Student: The target is the homologous-pairing protein 2 winged helix domain-containing protein from Apophysomyces.

Target sequence: MSTAGRNVVQYLIAKHGPLTTKSLATYIPQYQAELISKSHLKTRILSSLEEDAILYKKIEHEPSKIEGLLPQEKKEARVWVWRFIDPSKIESYACLNDSQLKQD

Starting nanobody, numbered sequentially: QVQLQESGGGLVQAGGSLRLSCAASGRTDIIALVAWFRQTPGKEREFVAAIVMRNDKTLYADSVKGRLTISRGNAKNTVSLQMNVLKPDDTAVYYCAADVTGSTGWYDYWGQGTQVTVSS

Computed backbone of the complex, before any changes:
Amino acid sequence: MSTAGRNVVQYLIAKHGPLTTKSLATYIPQYQAELISKSHLKTRILSSLEEDAILYKKIEHEPSKIEGLLPQEKKEARVWVWRFIDPSKIESYACLNDSQLKQD
Amino acid sequence: QVQLQESGGGLVQAGGSLRLSCAASGRTDIIALVAWFRQTPGKEREFVAAIVMRNDKTLYADSVKGRLTISRGNAKNTVSLQMNVLKPDDTAVYYCAADVTGSTGWYDYWGQGTQVTVSS
């Protein structure tokens, strides 16, 4: 498995903050060679990062999406996001350039 | 909503071992991740190790790999940090911290810290 897809996912989350799998998938056209497909992103790249405990999934509520909802609607609006476990690496990943992202 | 209490710190000679414990109380059902950080005077807090409560996967800082082991403790709602082959550079206040579901924050709950001192 190429490390380029893992580098792209780590870069995107470092740069933009925690992201859902759906949001990560919107970057596939931009990073087609690295991310390949939604299925590859989910079952190979994200699964690998979770196995290594580099990322983990957490339920978060986006303030704008839950504001004004009834209590039951707020429960149903839960959003699973991917985020780093160790925050000390975020800055370095956010600053990667294209050649560094494609490095194996 | 979550309270954390560290224990097990103390003074130990270089090469020795200590076992730290972090006991959680309150809304322990929302804890997604428990981590240990450490801090020496004049420096920023440093990540040490973490365990993901859902799948027990663990992550270690490079500086402690092979010497420290994070695991679930014997008592309910506890996490342990086994510290072996301790070095003077491991001297610090050790904090346990919890990341919880339903929050956008980073490690919202912290213990008071326990001092670990490693003499040469």

Tutor: All structures and binding effects here are computed, not measured.

Student: What does Ala32Leu/Asp108Glu do to the nanobody?

Tutor: Ala32 in CDR1 grazes target Tyr56; Asp108 in CDR3 has no steady contact. Predicted binding is stronger, making this the current lead. Leu32 packs against target Tyr56 and Lys58 while Glu108 stays free, so added hydrophobic contact is the likelier cause.

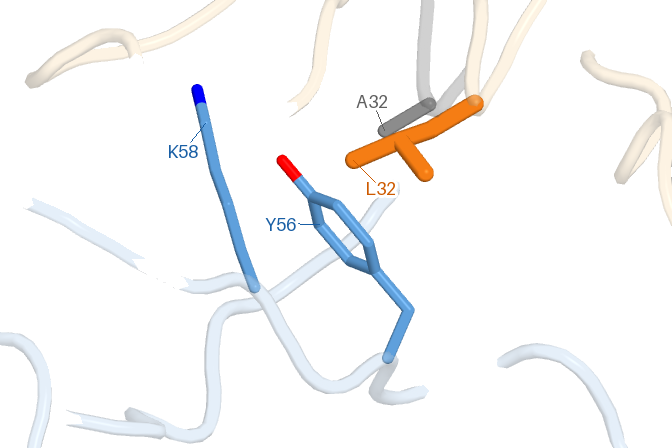
Ala32Leu beside target Tyr56 and Lys58, with the old side chain gray, the new orange and target residues blue. Throughout, dashed lines are the polar contacts of just the one model drawn; the text counts only contacts that most of the models share.

Student: And Val34Met/Thr104Ser/Tyr107Asp?

Tutor: Val34 has no steady contact, Thr104 brushes target Lys58, Glu60 and His61, and Tyr107 hydrogen-bonds to target Ile85's backbone and packs on Pro87. The candidate is predicted to be deleterious. Asp107 keeps neither contact, probably the main cost.

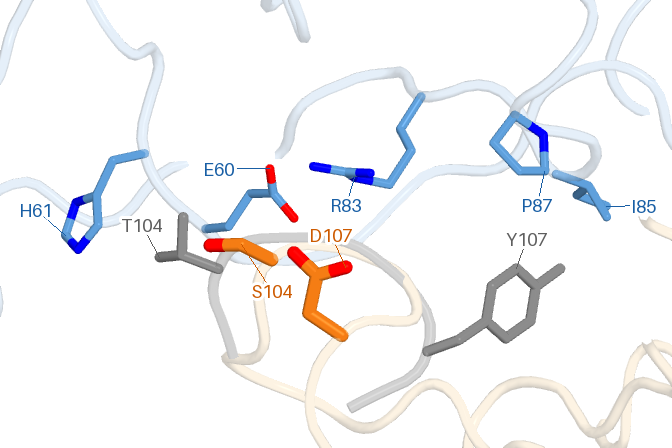
Thr104Ser/Tyr107Asp near target Glu60, Ile85 and Pro87.

Student: What about Leu32Phe/Asp99Pro/Gly102Leu?

Tutor: Leu32 and CDR3's Asp99 both pack on target Tyr56 and Lys58; Asp99 also hydrogen-bonds to the first and salt-bridges the second. Gly102 skims target Ile59. Predicted binding is much weaker. Leu102 packs on that isoleucine, but Phe32 and Pro99 retain only the tyrosine packing. Binder Glu108 picks up the salt bridge, apparently without compensating.

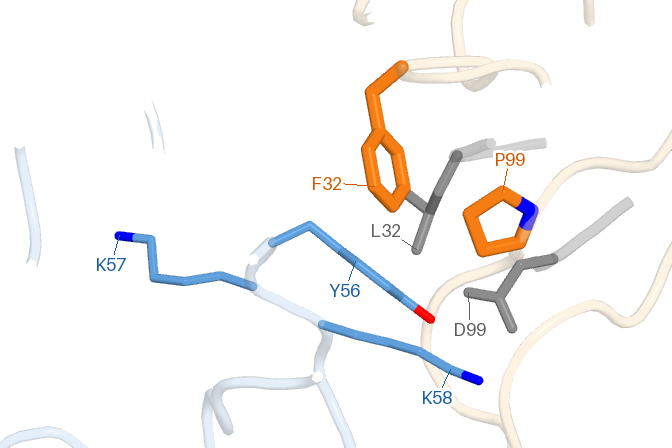
Leu32Phe/Asp99Pro beside target Tyr56 and Lys58.

Student: How does Leu33Trp/Val100Ala fare?

Tutor: Leu33 lies against target Tyr56 and Ile85, and Val100 grazes target Lys58. Predicted binding weakens. Trp33 adds target Arg83 and Ala100 gains a backbone hydrogen bond, but binder Asp99 loses its hydrogen bond to target Tyr56. The larger ring may disturb its neighbors.

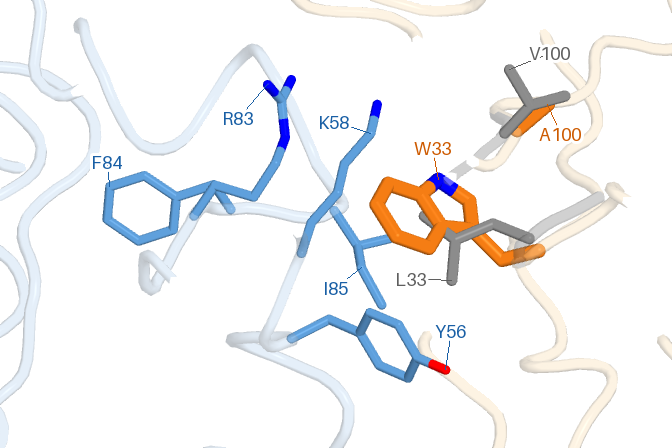
Leu33Trp/Val100Ala near target Tyr56, Lys58 and Ile85.

Student: What happens with Ala50Ile/Asp99Glu/Thr104Trp?

Tutor: Ala50 in CDR2 and Thr104 touch the target lightly, while Asp99 holds target Tyr56 and Lys58. This is predicted to be strongly deleterious. No reliable binding arrangement emerges, so the cause is unclear, though all three side chains grow.

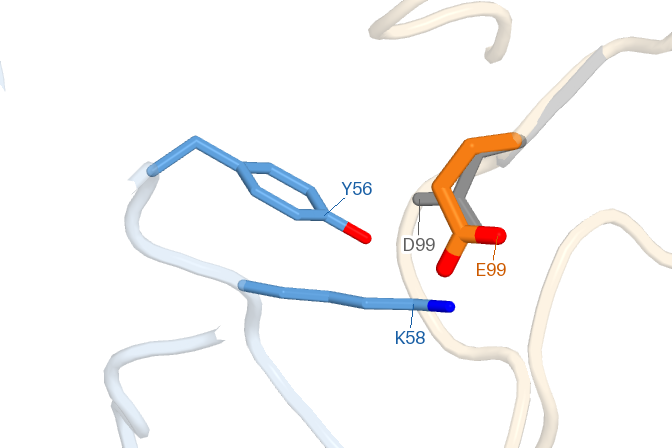
Asp99Glu laid onto the earlier pose, beside target Tyr56 and Lys58.

Student: And Gly102Tyr/Ser103Arg/Tyr107Phe?

Tutor: Gly102 skims target Ile59, Ser103 hydrogen-bonds to target Lys58 through backbone and side chain, and Tyr107 engages target Ile85 and Pro87. Predicted binding is far weaker. Tyr102 gains packing, but positions 103 and 107 lose their hydroxyls and the associated hydrogen bonds, which plausibly matter more.

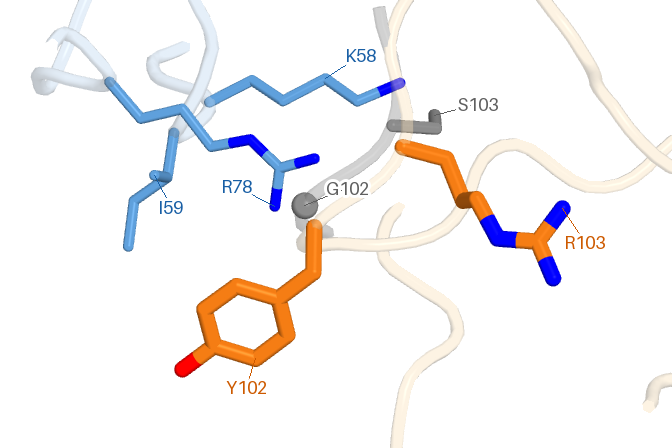
Gly102Tyr/Ser103Arg near target Lys58, Ile59 and Arg78.

Student: What of Leu33Met/Ser103Trp/Thr104Lys?

Tutor: Leu33 packs on target Tyr56 and Ile85, Ser103 bonds to target Lys58, and Thr104 brushes it. The set is predicted to be highly deleterious. The binder's placement becomes uncertain; bulk and positive charge beside that lysine are possible causes.

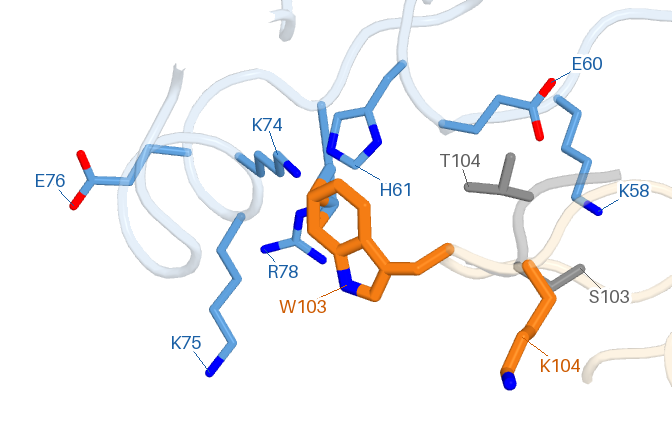
Ser103Trp/Thr104Lys near target Lys58, Glu60 and His61.

Student: How about Ser103Arg/Gly105Arg/Tyr107Asp?

Tutor: Ser103 and Gly105's backbone hydrogen-bond to target Lys58, and Tyr107 to target Ile85. Predicted binding is much weaker. The binder shifts and all those bonds disappear. Arginines may be unwelcome near the target's positively charged Lys58 and Arg83.

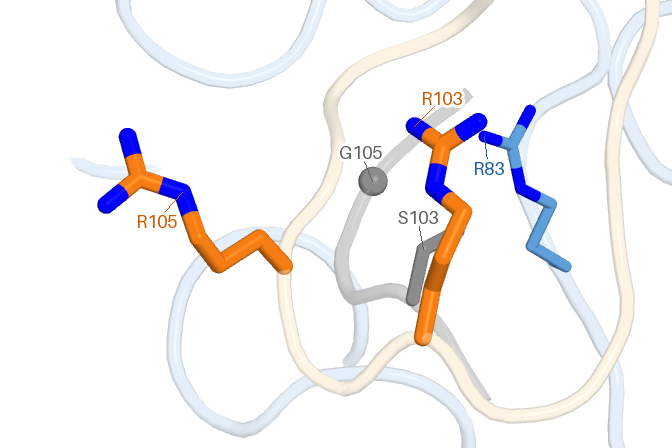
Ser103Arg/Gly105Arg near target Arg83, with the old binder laid onto the new pose.

Student: And Thr101Met/Trp106Ser/Tyr107Asp?

Tutor: Thr101 grazes target Ile59. Trp106 and Tyr107 bond to the backbone of target Phe84 and Ile85, respectively, and cover Pro87; the tryptophan also reaches target Ile90. These substitutions are predicted to be strongly deleterious. No dependable complex results, perhaps because both aromatic anchors are gone.

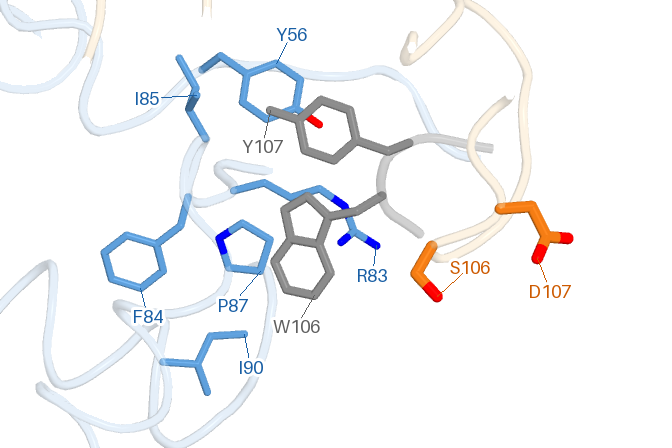
Trp106Ser/Tyr107Asp laid onto the earlier pose, near target Phe84, Ile85 and Pro87.

Student: What does Asp99Trp/Gly102Val do?

Tutor: Asp99 links target Tyr56 and Lys58, while Gly102 makes little contact. Predicted binding is far weaker. The docking is too uncertain to read, but tryptophan cannot form aspartate's salt bridge, and valine may restrict the loop.

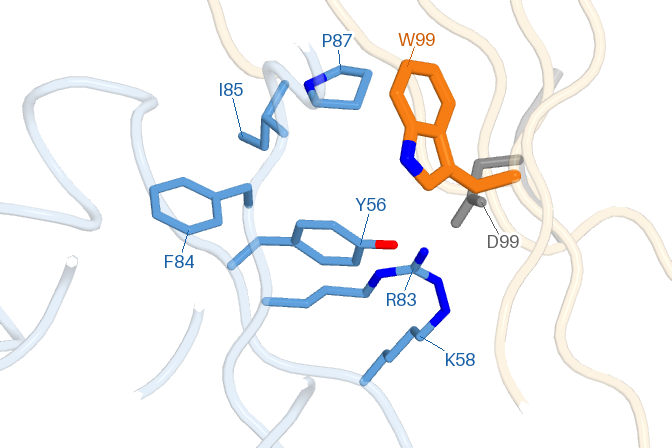
Asp99Trp near target Tyr56, Lys58 and Arg83.

Student: And Asp99Pro/Val100Ile/Gly105Leu?

Tutor: All three meet target Lys58: Asp99 by salt bridge, Val100 glancingly and Gly105 through its backbone. The candidate is predicted to be deleterious. Ile100 and Leu105 preserve their contacts, and binder Glu108 again takes the salt bridge. Pro99 merely packs on target Tyr56, making its lost polar bonds the likely cost.

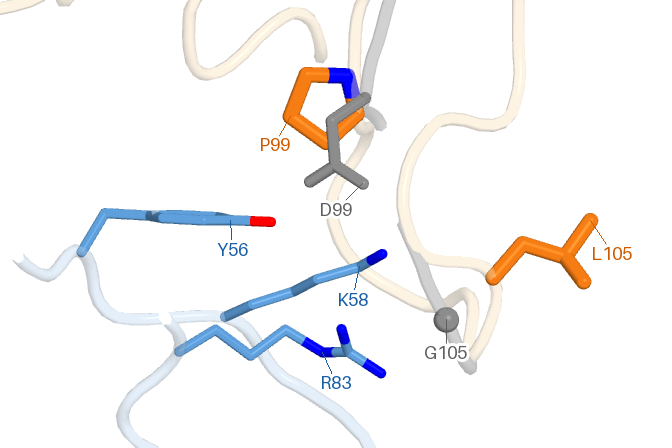
Asp99Pro/Gly105Leu near target Tyr56, Lys58 and Arg83.

Student: How does Leu33Trp/Leu59Tyr compare?

Tutor: Both leucines pack on target Ile85, with Leu33 also on target Tyr56 and CDR2's Leu59 on target Ala53. Predicted binding weakens sharply. The binder moves, putting Trp33 on target Pro87 and Ile90, and Tyr59 on target Asp86 and Pro87. The two rings may not fit the original arrangement.

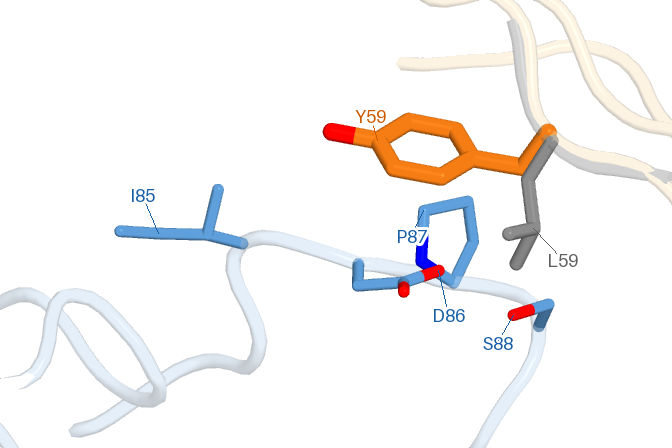
Leu59Tyr near target Asp86 and Pro87, with the old binder laid onto the new pose.

Student: What about Leu32Ala/Gly105Arg/Glu108Asp?

Tutor: Leu32 packs on target Tyr56 and Lys58, Gly105's backbone bonds to that lysine, and Glu108 is free. Predicted binding is weaker. Arg105's backbone bonds to target Arg83 instead, and Ala32 gives up the packing, consistent with position 32 benefiting from size.

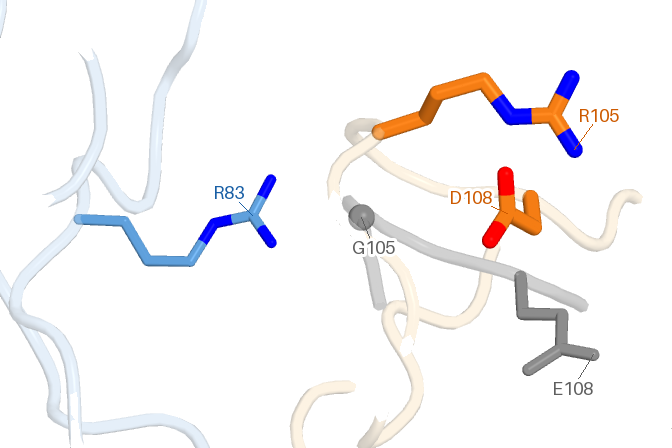
Gly105Arg/Glu108Asp near target Arg83.

Student: And Leu33Ser/Asp99Gly?

Tutor: Both residues contact target Tyr56, with Leu33 also on target Ile85 and Asp99 on target Lys58. The pair is predicted to be highly deleterious. No convincing pose remains, presumably because hydrophobic packing and charge pairing go together.

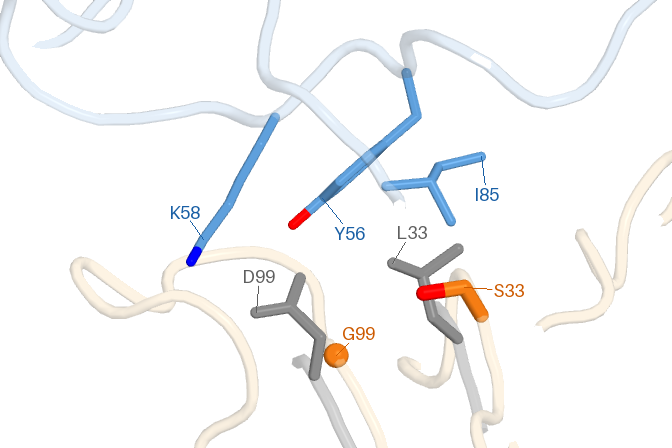
Leu33Ser/Asp99Gly near target Tyr56, Lys58 and Ile85.

Student: What happens with Val52Leu/Trp106Lys?

Tutor: Val52 in CDR2 brushes target Ala53 and Ile85; Trp106 covers target Pro87 and Ile90 and bonds to Phe84's backbone. Predicted binding is weaker. Leu52 packs on target Tyr56 and Ile85. Lys106 keeps the bond but trades target Ile90 for Arg83, suggesting that the ring's hydrophobic coverage matters.

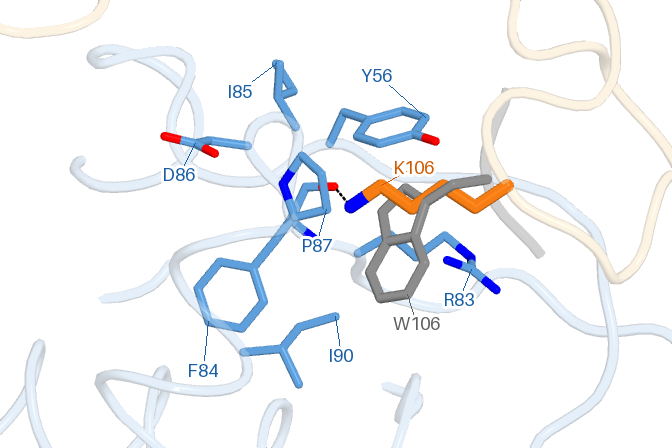
Trp106Lys near target Arg83, Phe84, Pro87 and Ile90.

Student: And Val52Ile/Tyr107Glu/Glu108Tyr?

Tutor: Val52 makes light contact, Tyr107 holds target Ile85 and Pro87, and Glu108 has no steady partner. This is predicted to be beneficial and becomes the current lead. The binder shifts, and Ile52 packs on target Tyr56. Tyr108 takes over the bond to target Ile85's backbone and packs on Pro87 and Arg83, which probably makes Tyr107 dispensable.

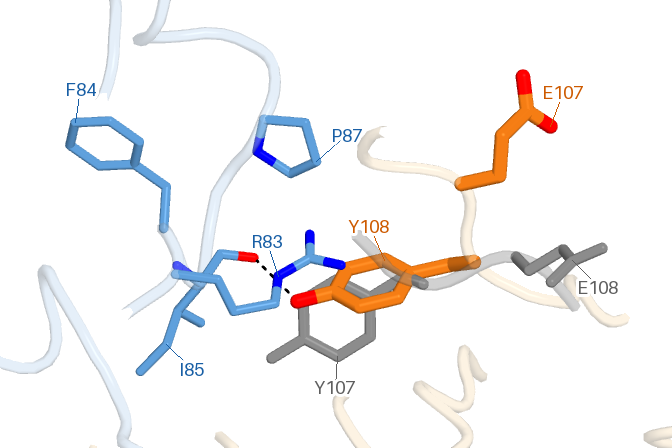
Tyr107Glu/Glu108Tyr near target Arg83, Ile85 and Pro87, with the old binder laid onto the new pose.

Student: How about Arg54Leu/Lys57Arg/Trp106Leu?

Tutor: In CDR2, Arg54 packs on target Trp80 and Lys57 salt-bridges target Glu50. Trp106 now spans target Gly17, Pro18, Arg83, Phe84 and Ile90. Predicted binding is weaker. Leu54 and Arg57 keep their partners, but Leu106 reaches only target Ile90, so that shrunken footprint is the likely reason.

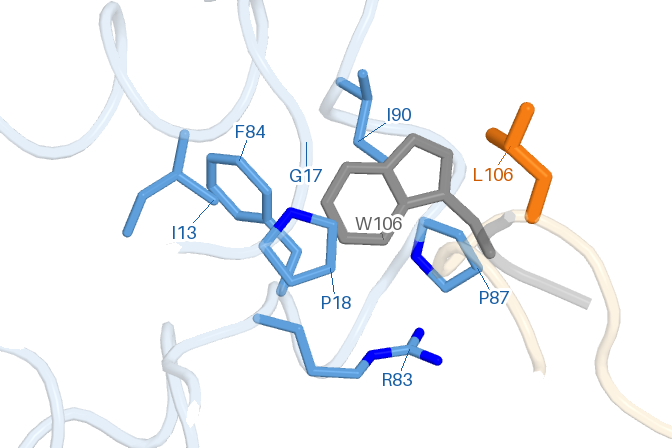
Trp106Leu near target Pro18, Phe84 and Ile90.

Student: What does Leu32Tyr/Asp56Gly/Leu59Phe do?

Tutor: Leu32 now packs on target Lys58 and Ile59, Asp56 has no steady contact, and Leu59 rests on target Ala53. Predicted binding is stronger, so this becomes the current lead. Tyr32 lies along target Tyr56, Lys57 and Lys58, hydrogen-bonding to target Lys57's backbone. Phe59 covers target Ala53, Tyr56 and Ile85, while Gly56 stays free. Both rings plausibly help, though neither is isolated.

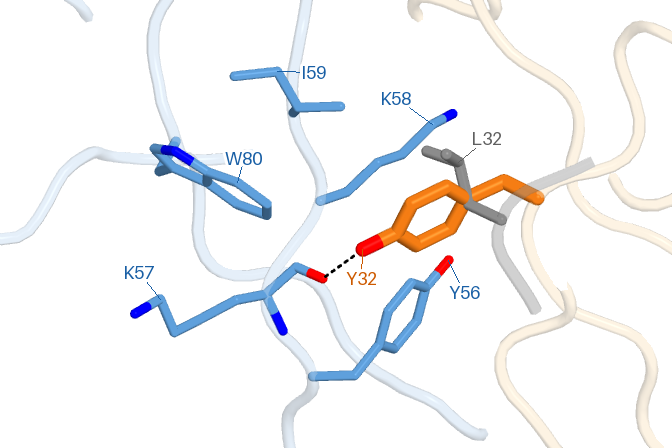
Leu32Tyr beside target Tyr56, Lys57 and Lys58.

Student: And Gly102Asn/Ser103Thr/Gly105Ala?

Tutor: Gly102 grazes target Lys58 and Glu60, Ser103 hydrogen-bonds to that lysine, and Gly105's backbone bonds to target Arg83. The candidate is predicted to be deleterious. Ala105 keeps its bond, but Thr103 loses its own and Asn102 has no steady contact. This loop may tolerate little extra bulk.

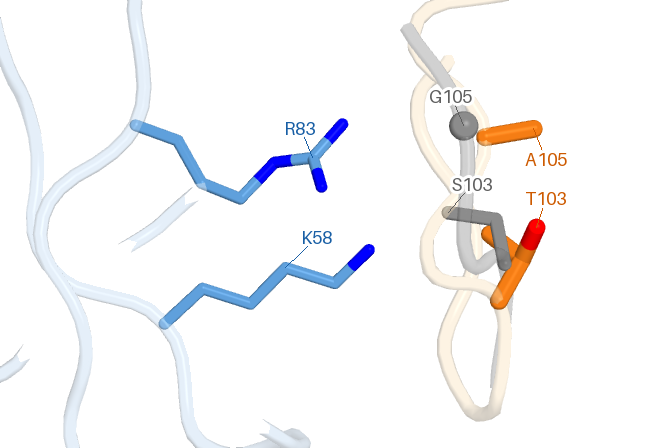
Ser103Thr/Gly105Ala near target Lys58 and Arg83.

Student: Which design is best overall?

Tutor: The current lead, carrying Ala32Tyr/Val52Ile/Asp56Gly/Leu59Phe/Tyr107Glu/Asp108Tyr relative to the start. Its predicted binding is much stronger, and its interface is modelled with confidence.

Final sequence: QVQLQESGGGLVQAGGSLRLSCAASGRTDIIYLVAWFRQTPGKEREFVAAIIMRNGKTFYADSVKGRLTISRGNAKNTVSLQMNVLKPDDTAVYYCAADVTGSTGWEYYWGQGTQVTVSS

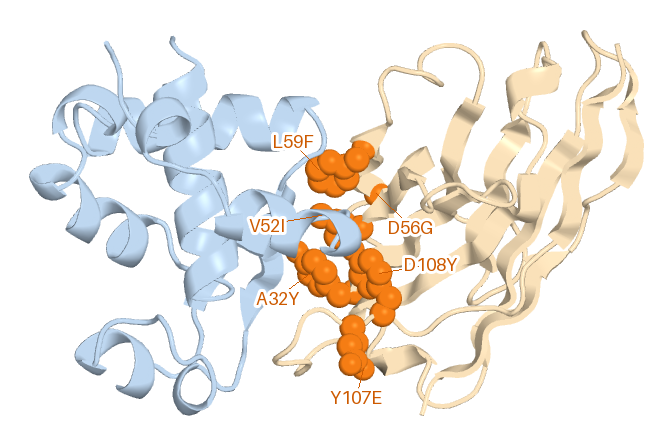
The final complex, with the target pale blue, the binder pale orange and side chains differing from the start as orange spheres.

Student: What does this target want from a binder?

Tutor: The predictions favor hydrophobic packing around a polar center, though substitutions come in groups, so individual roles are inferred. At the center, binder Asp99 hydrogen-bonds to target Tyr56 and salt-bridges target Lys58 and Arg83, supported by binder Ser103.

Around it, they favor binder Tyr32 along target residues 56 to 58, binder Leu33 on target Tyr56, and binder Phe59 over target Ala53, Tyr56 and Ile85. Framework Phe37 and Phe47 add packing around target Asp86. Binder Trp106 suits the broad patch including target Pro18, Phe84 and Ile90, and a tyrosine, finally at binder position 108, should reach target Ile85's backbone and Pro87.

They disfavor replacing the binder's Leu33, Asp99, Ser103 or Trp106, enlarging its Gly102 or Gly105, and removing that tyrosine without another to take its place.